Biochemist: The target is the DUF3846 domain-containing protein from Ammoniphilus.

Target sequence: MIKIMLKLPGQEQADPREVKSVQDLEKLMEGEFELTEDDQLPGIYILVNEEARGVKAHNFTIQSEGAHDWVYGPSVMLAMQDDQATSLTEQQIEQIHAYFASARMYK

Starting minibinder: SERIDIIRLNNVVRLKMFKRLIKSPSFRRYLEEKGLDPDEVLEVMEELIEQIGGLDEEQLERVERFMNRIFRIFMEALRRRRERRRRRR

In silico complex, binder last:
């Protein structure tokens, strides 16, 4: 099991979940996913469902390399360490909580 | 088993990270300098992602070792190019 965070549209904070397979991720994401990242969350990757763009509810905004983008539908955040997917640490979970607390200013 | 599922998950995530890197202008230029077509590389990565679900444990471990080498090589090359942005000769 790998500990991840799931952020849903309309929720202010992400919630912890555990996954063990791609199928688990695809269920949470409601489809196939791509990876992106936010400058404020080093070492944490944000899964996005590109087919949700313009179809499902807006979730939150990210900033990567000075460019803004919108995340639609459910989004998973997971950690990578040494090029391996790993469970989020307690520090990374706190970073994600703080990230969404501050991100409310932009929406 | 959970072990096999986790190995498969890791391979898929790393392949999708690689897909994201190929969209980067610096990686696309790197691939072109090596004589590779970035769009063809992207198509191969997408095919690998589709095939991962059918691989057994031994095949997945081989893919993982291959991806470990390729990913490190690409990240090292990108870092070296950034450090050598100005050239001297």

Structural biologist: Every structure and binding effect we discuss is computed rather than measured.

Biochemist: The first step is V13→D, in the binder's first helix. What happens?

Structural biologist: Predicted binding is far weaker. V13 rests against the target's L78 and M80, whereas the aspartate variant has no reliable pose. Burying a carboxylate against these greasy side chains probably costs too much in lost hydration. The starting design remains the running best.

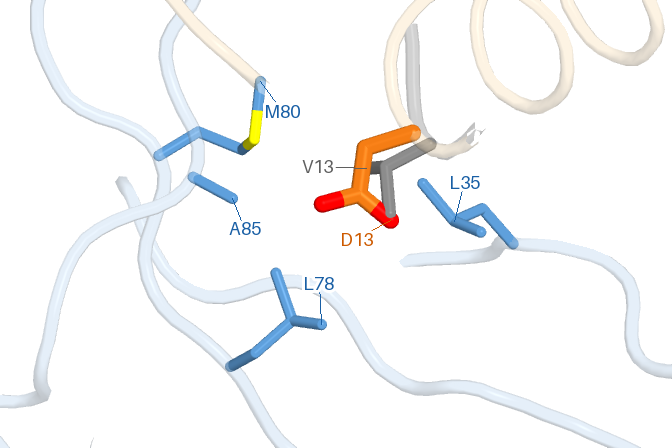
V13→D overlaid on the earlier pose, with the old side chain gray, the new one orange and target residues L35, L78, M80 and A85 blue. The close-ups each come from a single predicted structure, whose polar contacts are dashed; the discussion ignores those that don't recur across predictions.

Biochemist: What about R20→Y, further along that helix?

Structural biologist: It outperforms the start in silico. The arginine lies against the target's T36 and E37, forming a salt bridge with E37 and a hydrogen bond to S64. Tyrosine gives up the salt bridge but hydrogen-bonds to both E37 and S64, and extends the packing to L35. A ring tipped with a hydroxyl seems to suit this partly greasy, partly polar site. Y20 joins the running best.

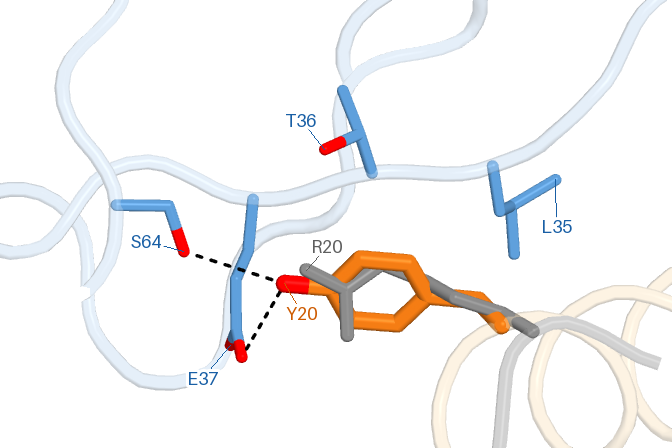
R20→Y beside target residues L35, T36, E37 and S64.

Biochemist: And L9→K in the first helix, with M75→F in the fourth?

Structural biologist: The predicted effect is strongly negative. The binder's L9 normally touches the target's S21 and L25, and its M75 touches D82 and D83, but this variant finds no dependable placement. A charge beside the target's L25 is a plausible cause, though the phenylalanine could contribute. Neither substitution is kept.

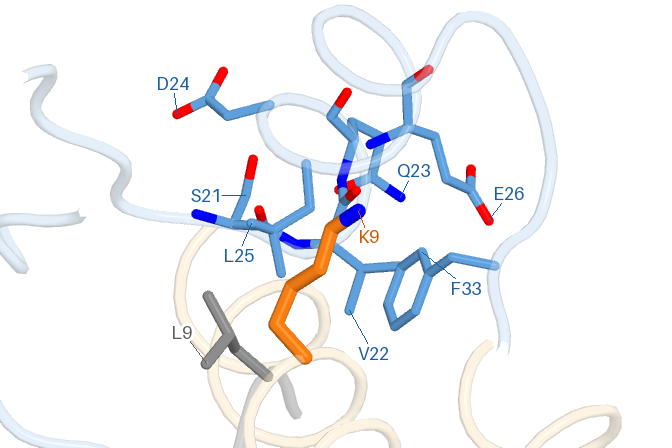
L9→K overlaid on the earlier pose, near target residues S21, V22, L25 and F33.

Biochemist: Suppose L9→K comes with R79→I instead?

Structural biologist: That also underperforms badly in silico, again without a credible pose. The binder's R79, in the fourth helix, has no lasting contact with the target to lose. Suspicion therefore falls on the lysine common to both pairs, and we keep L9 and R79.

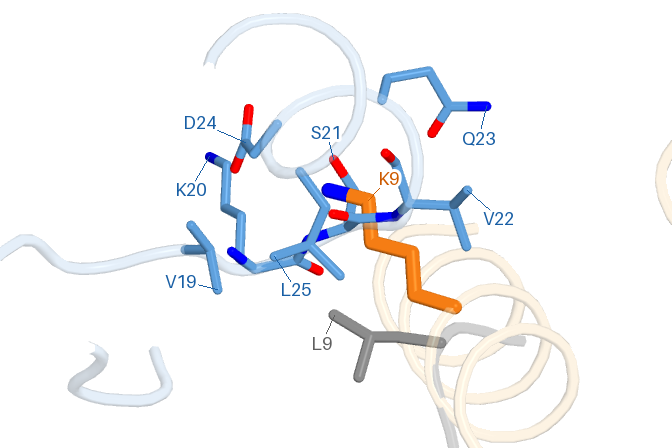
L9→K overlaid on the earlier pose, among target residues K20, S21, V22 and L25.

Biochemist: How does R14→A fare, in the first helix?

Structural biologist: It is predicted to be harmless, with no real gain either. Arginine makes a salt bridge with the target's D83, while alanine simply sits against that residue. The charge pair appears dispensable in this design, perhaps because water competes for it. The running best keeps R14.

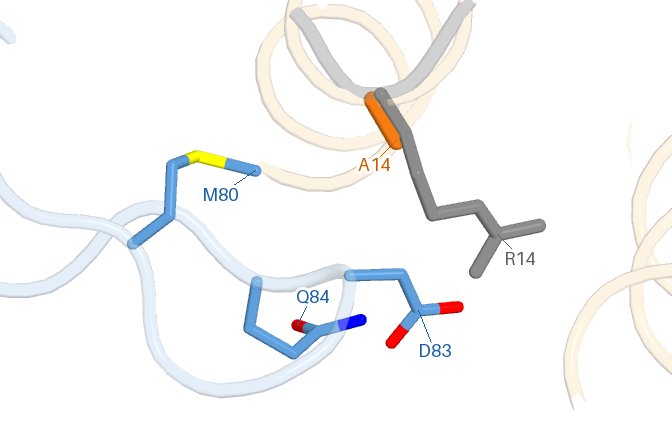
R14→A near target residues M80, D83 and Q84.

Biochemist: Next, G53→L in the third helix together with M75→R?

Structural biologist: Predicted binding is stronger. Leucine reaches the target's Q23, where glycine makes no steady contact, and it generally favors a helix more than glycine does. Methionine merely leans on the target's D82 and D83, whereas arginine still touches D82 and forms a salt bridge with D83, a sensible match for an acidic loop. Either substitution could account for the gain, and both enter the running best.

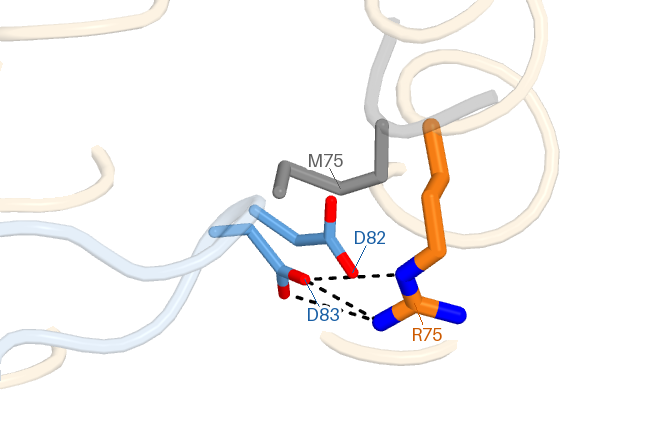
M75→R beside target residues D82 and D83.

Biochemist: What do M17→Y in the first helix and L78→Q in the fourth do?

Structural biologist: Together they are predicted to be very harmful. M17 fits against the target's Y45, M80 and D83, and tyrosine trades D83 for L35. Nearby, the binder loses N10's hydrogen bond to Q84, R14's salt bridge to D83 and Y20's packing on Y45. The rigid ring may crowd its neighbors. The binder's L78 only grazes the target and glutamine makes no steady contact, but its share is unresolved. Both are dropped.

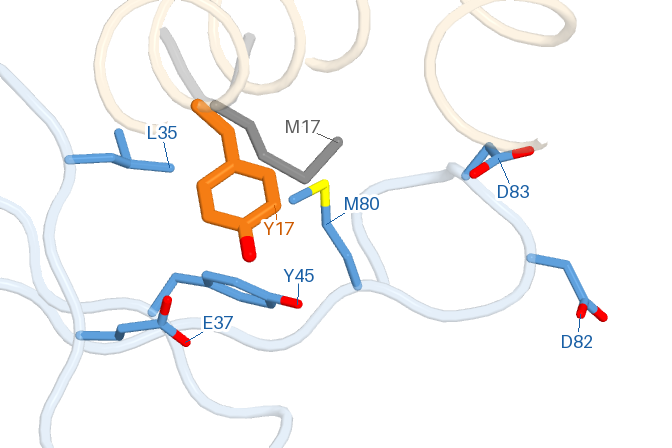
M17→Y among target residues L35, Y45, M80 and D83.

Biochemist: And R14→I with K16→Q, both in the first helix?

Structural biologist: The pair underperforms the running best in silico. Isoleucine packs against the target's M80 and D83 but lacks arginine's salt bridge and backbone hydrogen bond to D83. Glutamine preserves lysine's packing and backbone hydrogen bond at the target's F33, while losing the E34 salt bridge and the L35 contact. The binder's N10 also stops hydrogen-bonding to Q84. This step cannot separate the two substitutions, and neither stays.

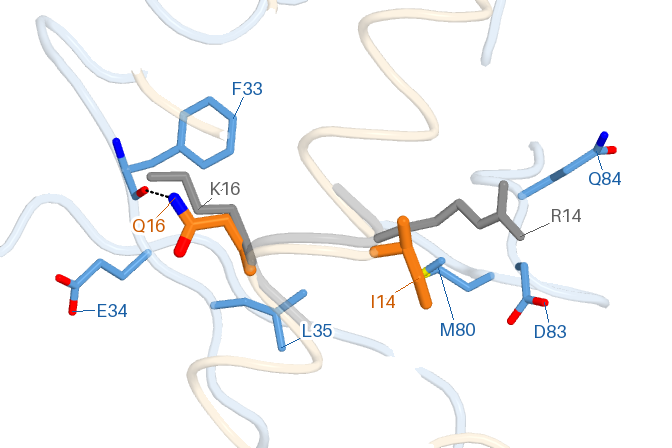
R14→I and K16→Q with target residues F33, E34, L35, M80 and D83.

Biochemist: What if I6→F, near the binder's N-terminus, is combined with L78→F?

Structural biologist: Predicted binding is about the same. I6 touches the target's I2 and K20, while phenylalanine keeps only I2, and the binder's E2 lets go of M1 and K20. The ring at binder position 78 finds no lasting partner. Added packing elsewhere, on the target's V22 and D82, may compensate, or these edges may matter little. The running best stands.

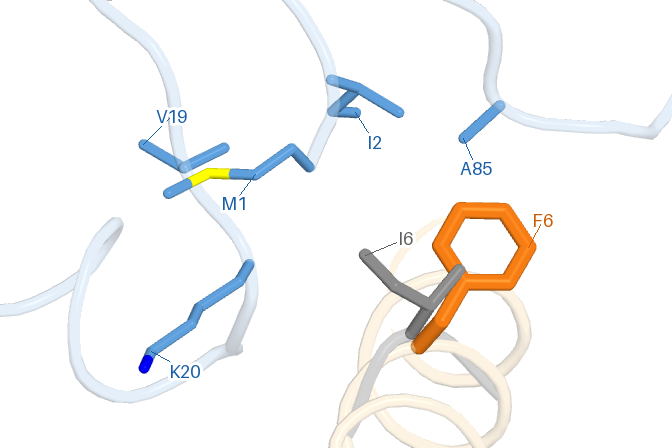
I6→F near target residues M1, I2 and K20.

Biochemist: How about K16→F, with F71→H in the fourth helix?

Structural biologist: The predicted effect is negative, and large. Phenylalanine at position 16 lies against the target's F33, E34 and L35, but can form neither the hydrogen bond to the F33 backbone nor the salt bridge with E34. Histidine touches the target's D83, just as F71 does. Lost polar bonding at position 16 is a reasonable guess, though the histidine cannot be cleared. Neither is carried forward.

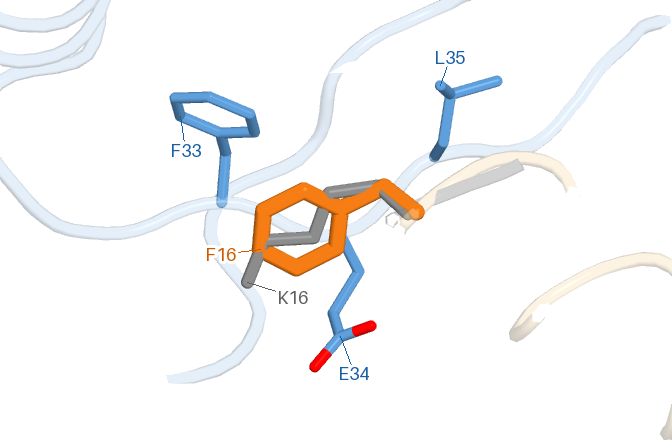
K16→F against target residues F33, E34 and L35.

Biochemist: What does K16→Q do alone?

Structural biologist: Its predicted effect is neutral. Glutamine retains the hydrogen bond to the target's F33 backbone and the packing on F33 and L35, without the E34 salt bridge. That suggests a hydrogen-bond donor matters more here than a charge. The binder's R75 also loses its salt bridge to D83, so that pairing may be optional too. K16 stays in the running best.

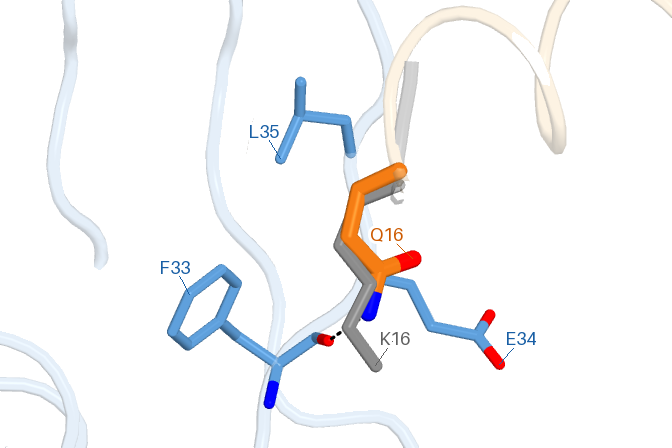
K16→Q beside target residues F33, E34 and L35.

Biochemist: And R14→I alone?

Structural biologist: Predicted binding is much weaker, so R14 stays. Isoleucine touches the target's D83 without arginine's polar bonds. The binder's N10 swaps its hydrogen bond to Q84 for one to the D83 backbone, and M17 loses touch with D83. Since alanine is tolerated, albeit in an earlier design, the missing charge is an incomplete explanation. A branched side chain may sit awkwardly against this loop. The contacts don't explain why adding K16→Q softens the loss.

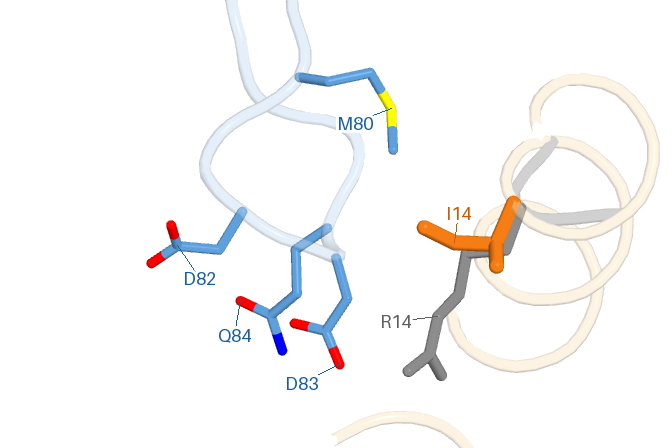
R14→I near target residues M80, D82, D83 and Q84.

Biochemist: What comes of R14→T with Y20→N?

Structural biologist: This variant underperforms by a wide margin in silico. Threonine keeps a hydrogen bond to the target's D83 backbone, but no salt bridge. Y20 spans the target's L35, T36, E37 and Y45 and hydrogen-bonds to E37 and S64, whereas asparagine reaches only L35. It looks too short for the site, although threonine, branched like isoleucine, may add to the damage. Both are set aside.

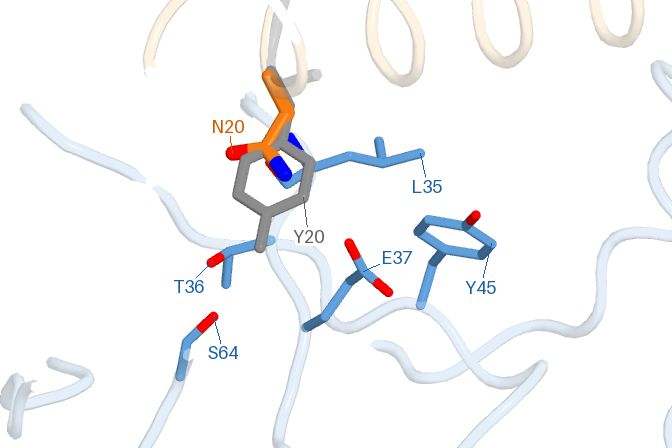
Y20→N with target residues L35, T36, E37, Y45 and S64.

Biochemist: Then L9→E together with L78→S?

Structural biologist: They are predicted to be severely harmful, and no trustworthy pose emerges. In the running best, L9 nestles against the target's I2, S21 and L25, while the binder's L78 hardly reaches the target. Position 9 is the likelier cause, and this largely nonpolar patch seems to accept a negative charge no better than a positive one. Both leucines remain.

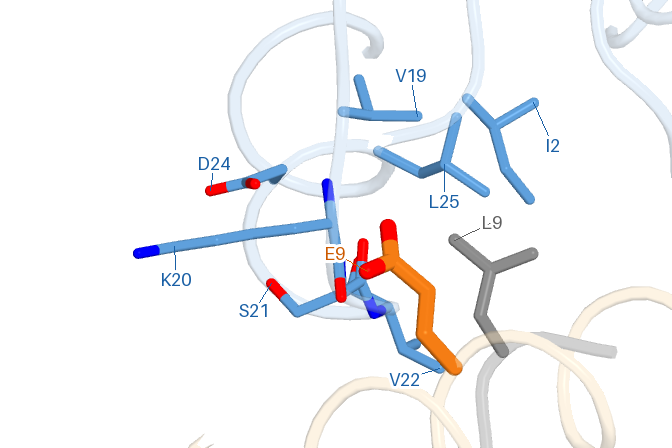
L9→E overlaid on the earlier pose, near target residues I2, S21, V22 and L25.

Biochemist: What about E2→I, at the start of the first helix, with Y20→T?

Structural biologist: Predicted binding becomes far weaker. E2 hydrogen-bonds to the target's M1 backbone and touches M1 and K20, while isoleucine just brushes K20. Threonine hydrogen-bonds to the target's L35 backbone but replaces none of tyrosine's broad packing or its bonds to E37 and S64. Because E2's contacts also vanish in the neutral step containing I6→F, I suspect the loss of tyrosine. The running best is unchanged.

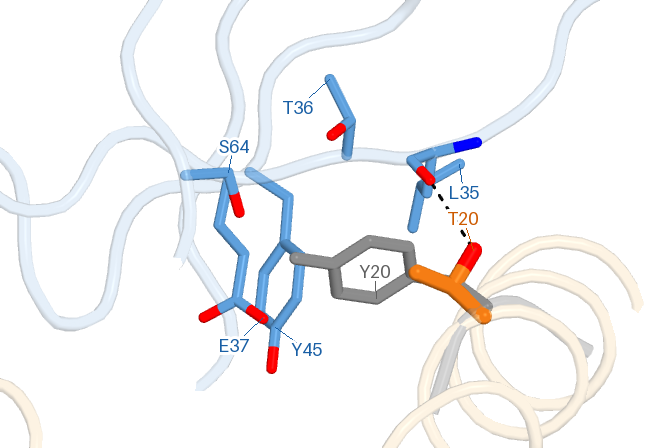
Y20→T with target residues L35, T36, E37, Y45 and S64.

Biochemist: And L9→Q paired with K16→M?

Structural biologist: The predicted effect is sharply negative, with no convincing pose. Glutamine brings a polar amide to leucine's place by the target's I2 and L25, and methionine cannot supply lysine's hydrogen bond to the F33 backbone. Either could hurt. Still, the pose is lost whenever position 9 turns polar, charged or not, although always alongside a second substitution. We keep L9 and K16.

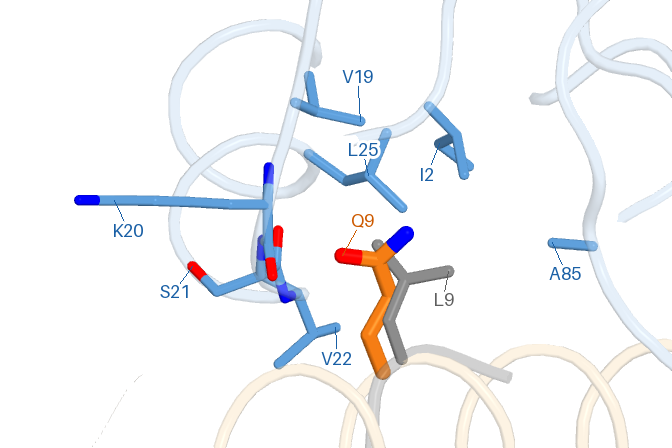
L9→Q overlaid on the earlier pose, near target residues I2, S21, V22 and L25.

Biochemist: How do E2→G and I6→Q perform together?

Structural biologist: They leave predicted binding essentially unchanged. Glycine gives up E2's contacts with the target's M1 and K20, and glutamine only skims M1, I2 and K20, where I6 packs on the latter two. The tip of the binder's first helix therefore seems to contribute little. The running best stays as it is.

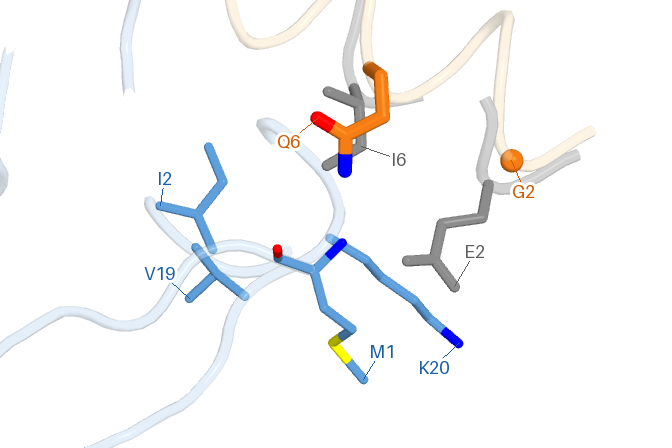
E2→G and I6→Q near target residues M1, I2, V19 and K20.

Biochemist: What about R14→Y with R85→K, near the end of the fourth helix?

Structural biologist: The combination is predicted to be very harmful. Tyrosine lies on the target's M80, D82 and D83 without arginine's polar bonds, and the binder's N10 again loses its hydrogen bond to Q84. Lysine shifts position 85's salt bridge from the target's D39 to E37. That change is chemically mild, so the bulky ring seems the likelier problem, though this step doesn't isolate it. Neither is adopted.

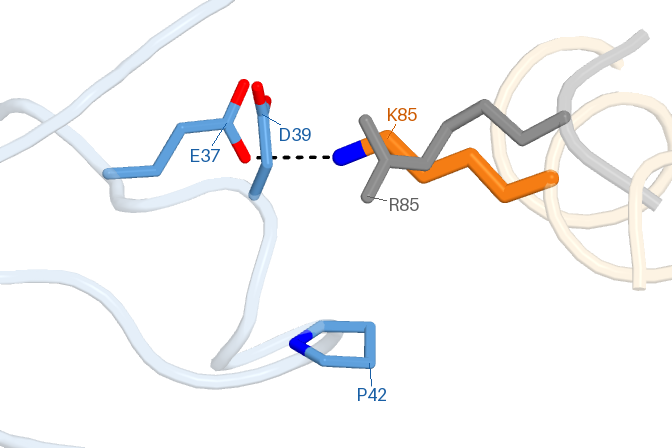
R85→K near target residues E37, D39 and P42.

Biochemist: Which design is best overall?

Structural biologist: The one carrying R20→Y, G53→L and M75→R. It far outperforms the start in silico, and its interface is predicted with confidence.

Final sequence: SERIDIIRLNNVVRLKMFKYLIKSPSFRRYLEEKGLDPDEVLEVMEELIEQILGLDEEQLERVERFMNRIFRIFREALRRRRERRRRRR

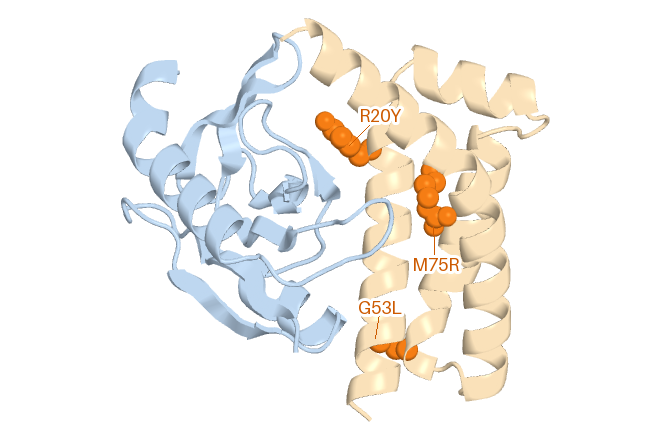
The whole final complex, with the target pale blue, the binder pale orange and the side chains that differ from the start as orange spheres.

Biochemist: So what does this target want from a binder?

Structural biologist: The predictions favor an interface carried by the first helix, with nonpolar side chains at its center: L9 against the target's I2 and L25, V13 against L78 and M80, and M17 against Y45 and M80. At binder position 20 they favor tyrosine, which both packs and reaches the target's E37 and S64. Position 16 appears to need a donor for the target's F33 backbone, either lysine or glutamine. Position 14 suits arginine and tolerates alanine in an earlier design, and the binder's N10 loses its hydrogen bond to Q84 in many unfavorable steps.

Beyond that helix, the predictions favor L53 and R75 as a pair. The binder's R81, R82 and R85 also meet acidic target residues, though their individual value is unknown. Positions 2 and 6 look forgiving.

They argue most directly against aspartate at binder position 13 and isoleucine at 14. On the less certain evidence of paired substitutions, they also favor avoiding polar residues at 9, short ones at 20, threonine or tyrosine at 14, nonpolar ones at 16 and tyrosine at 17.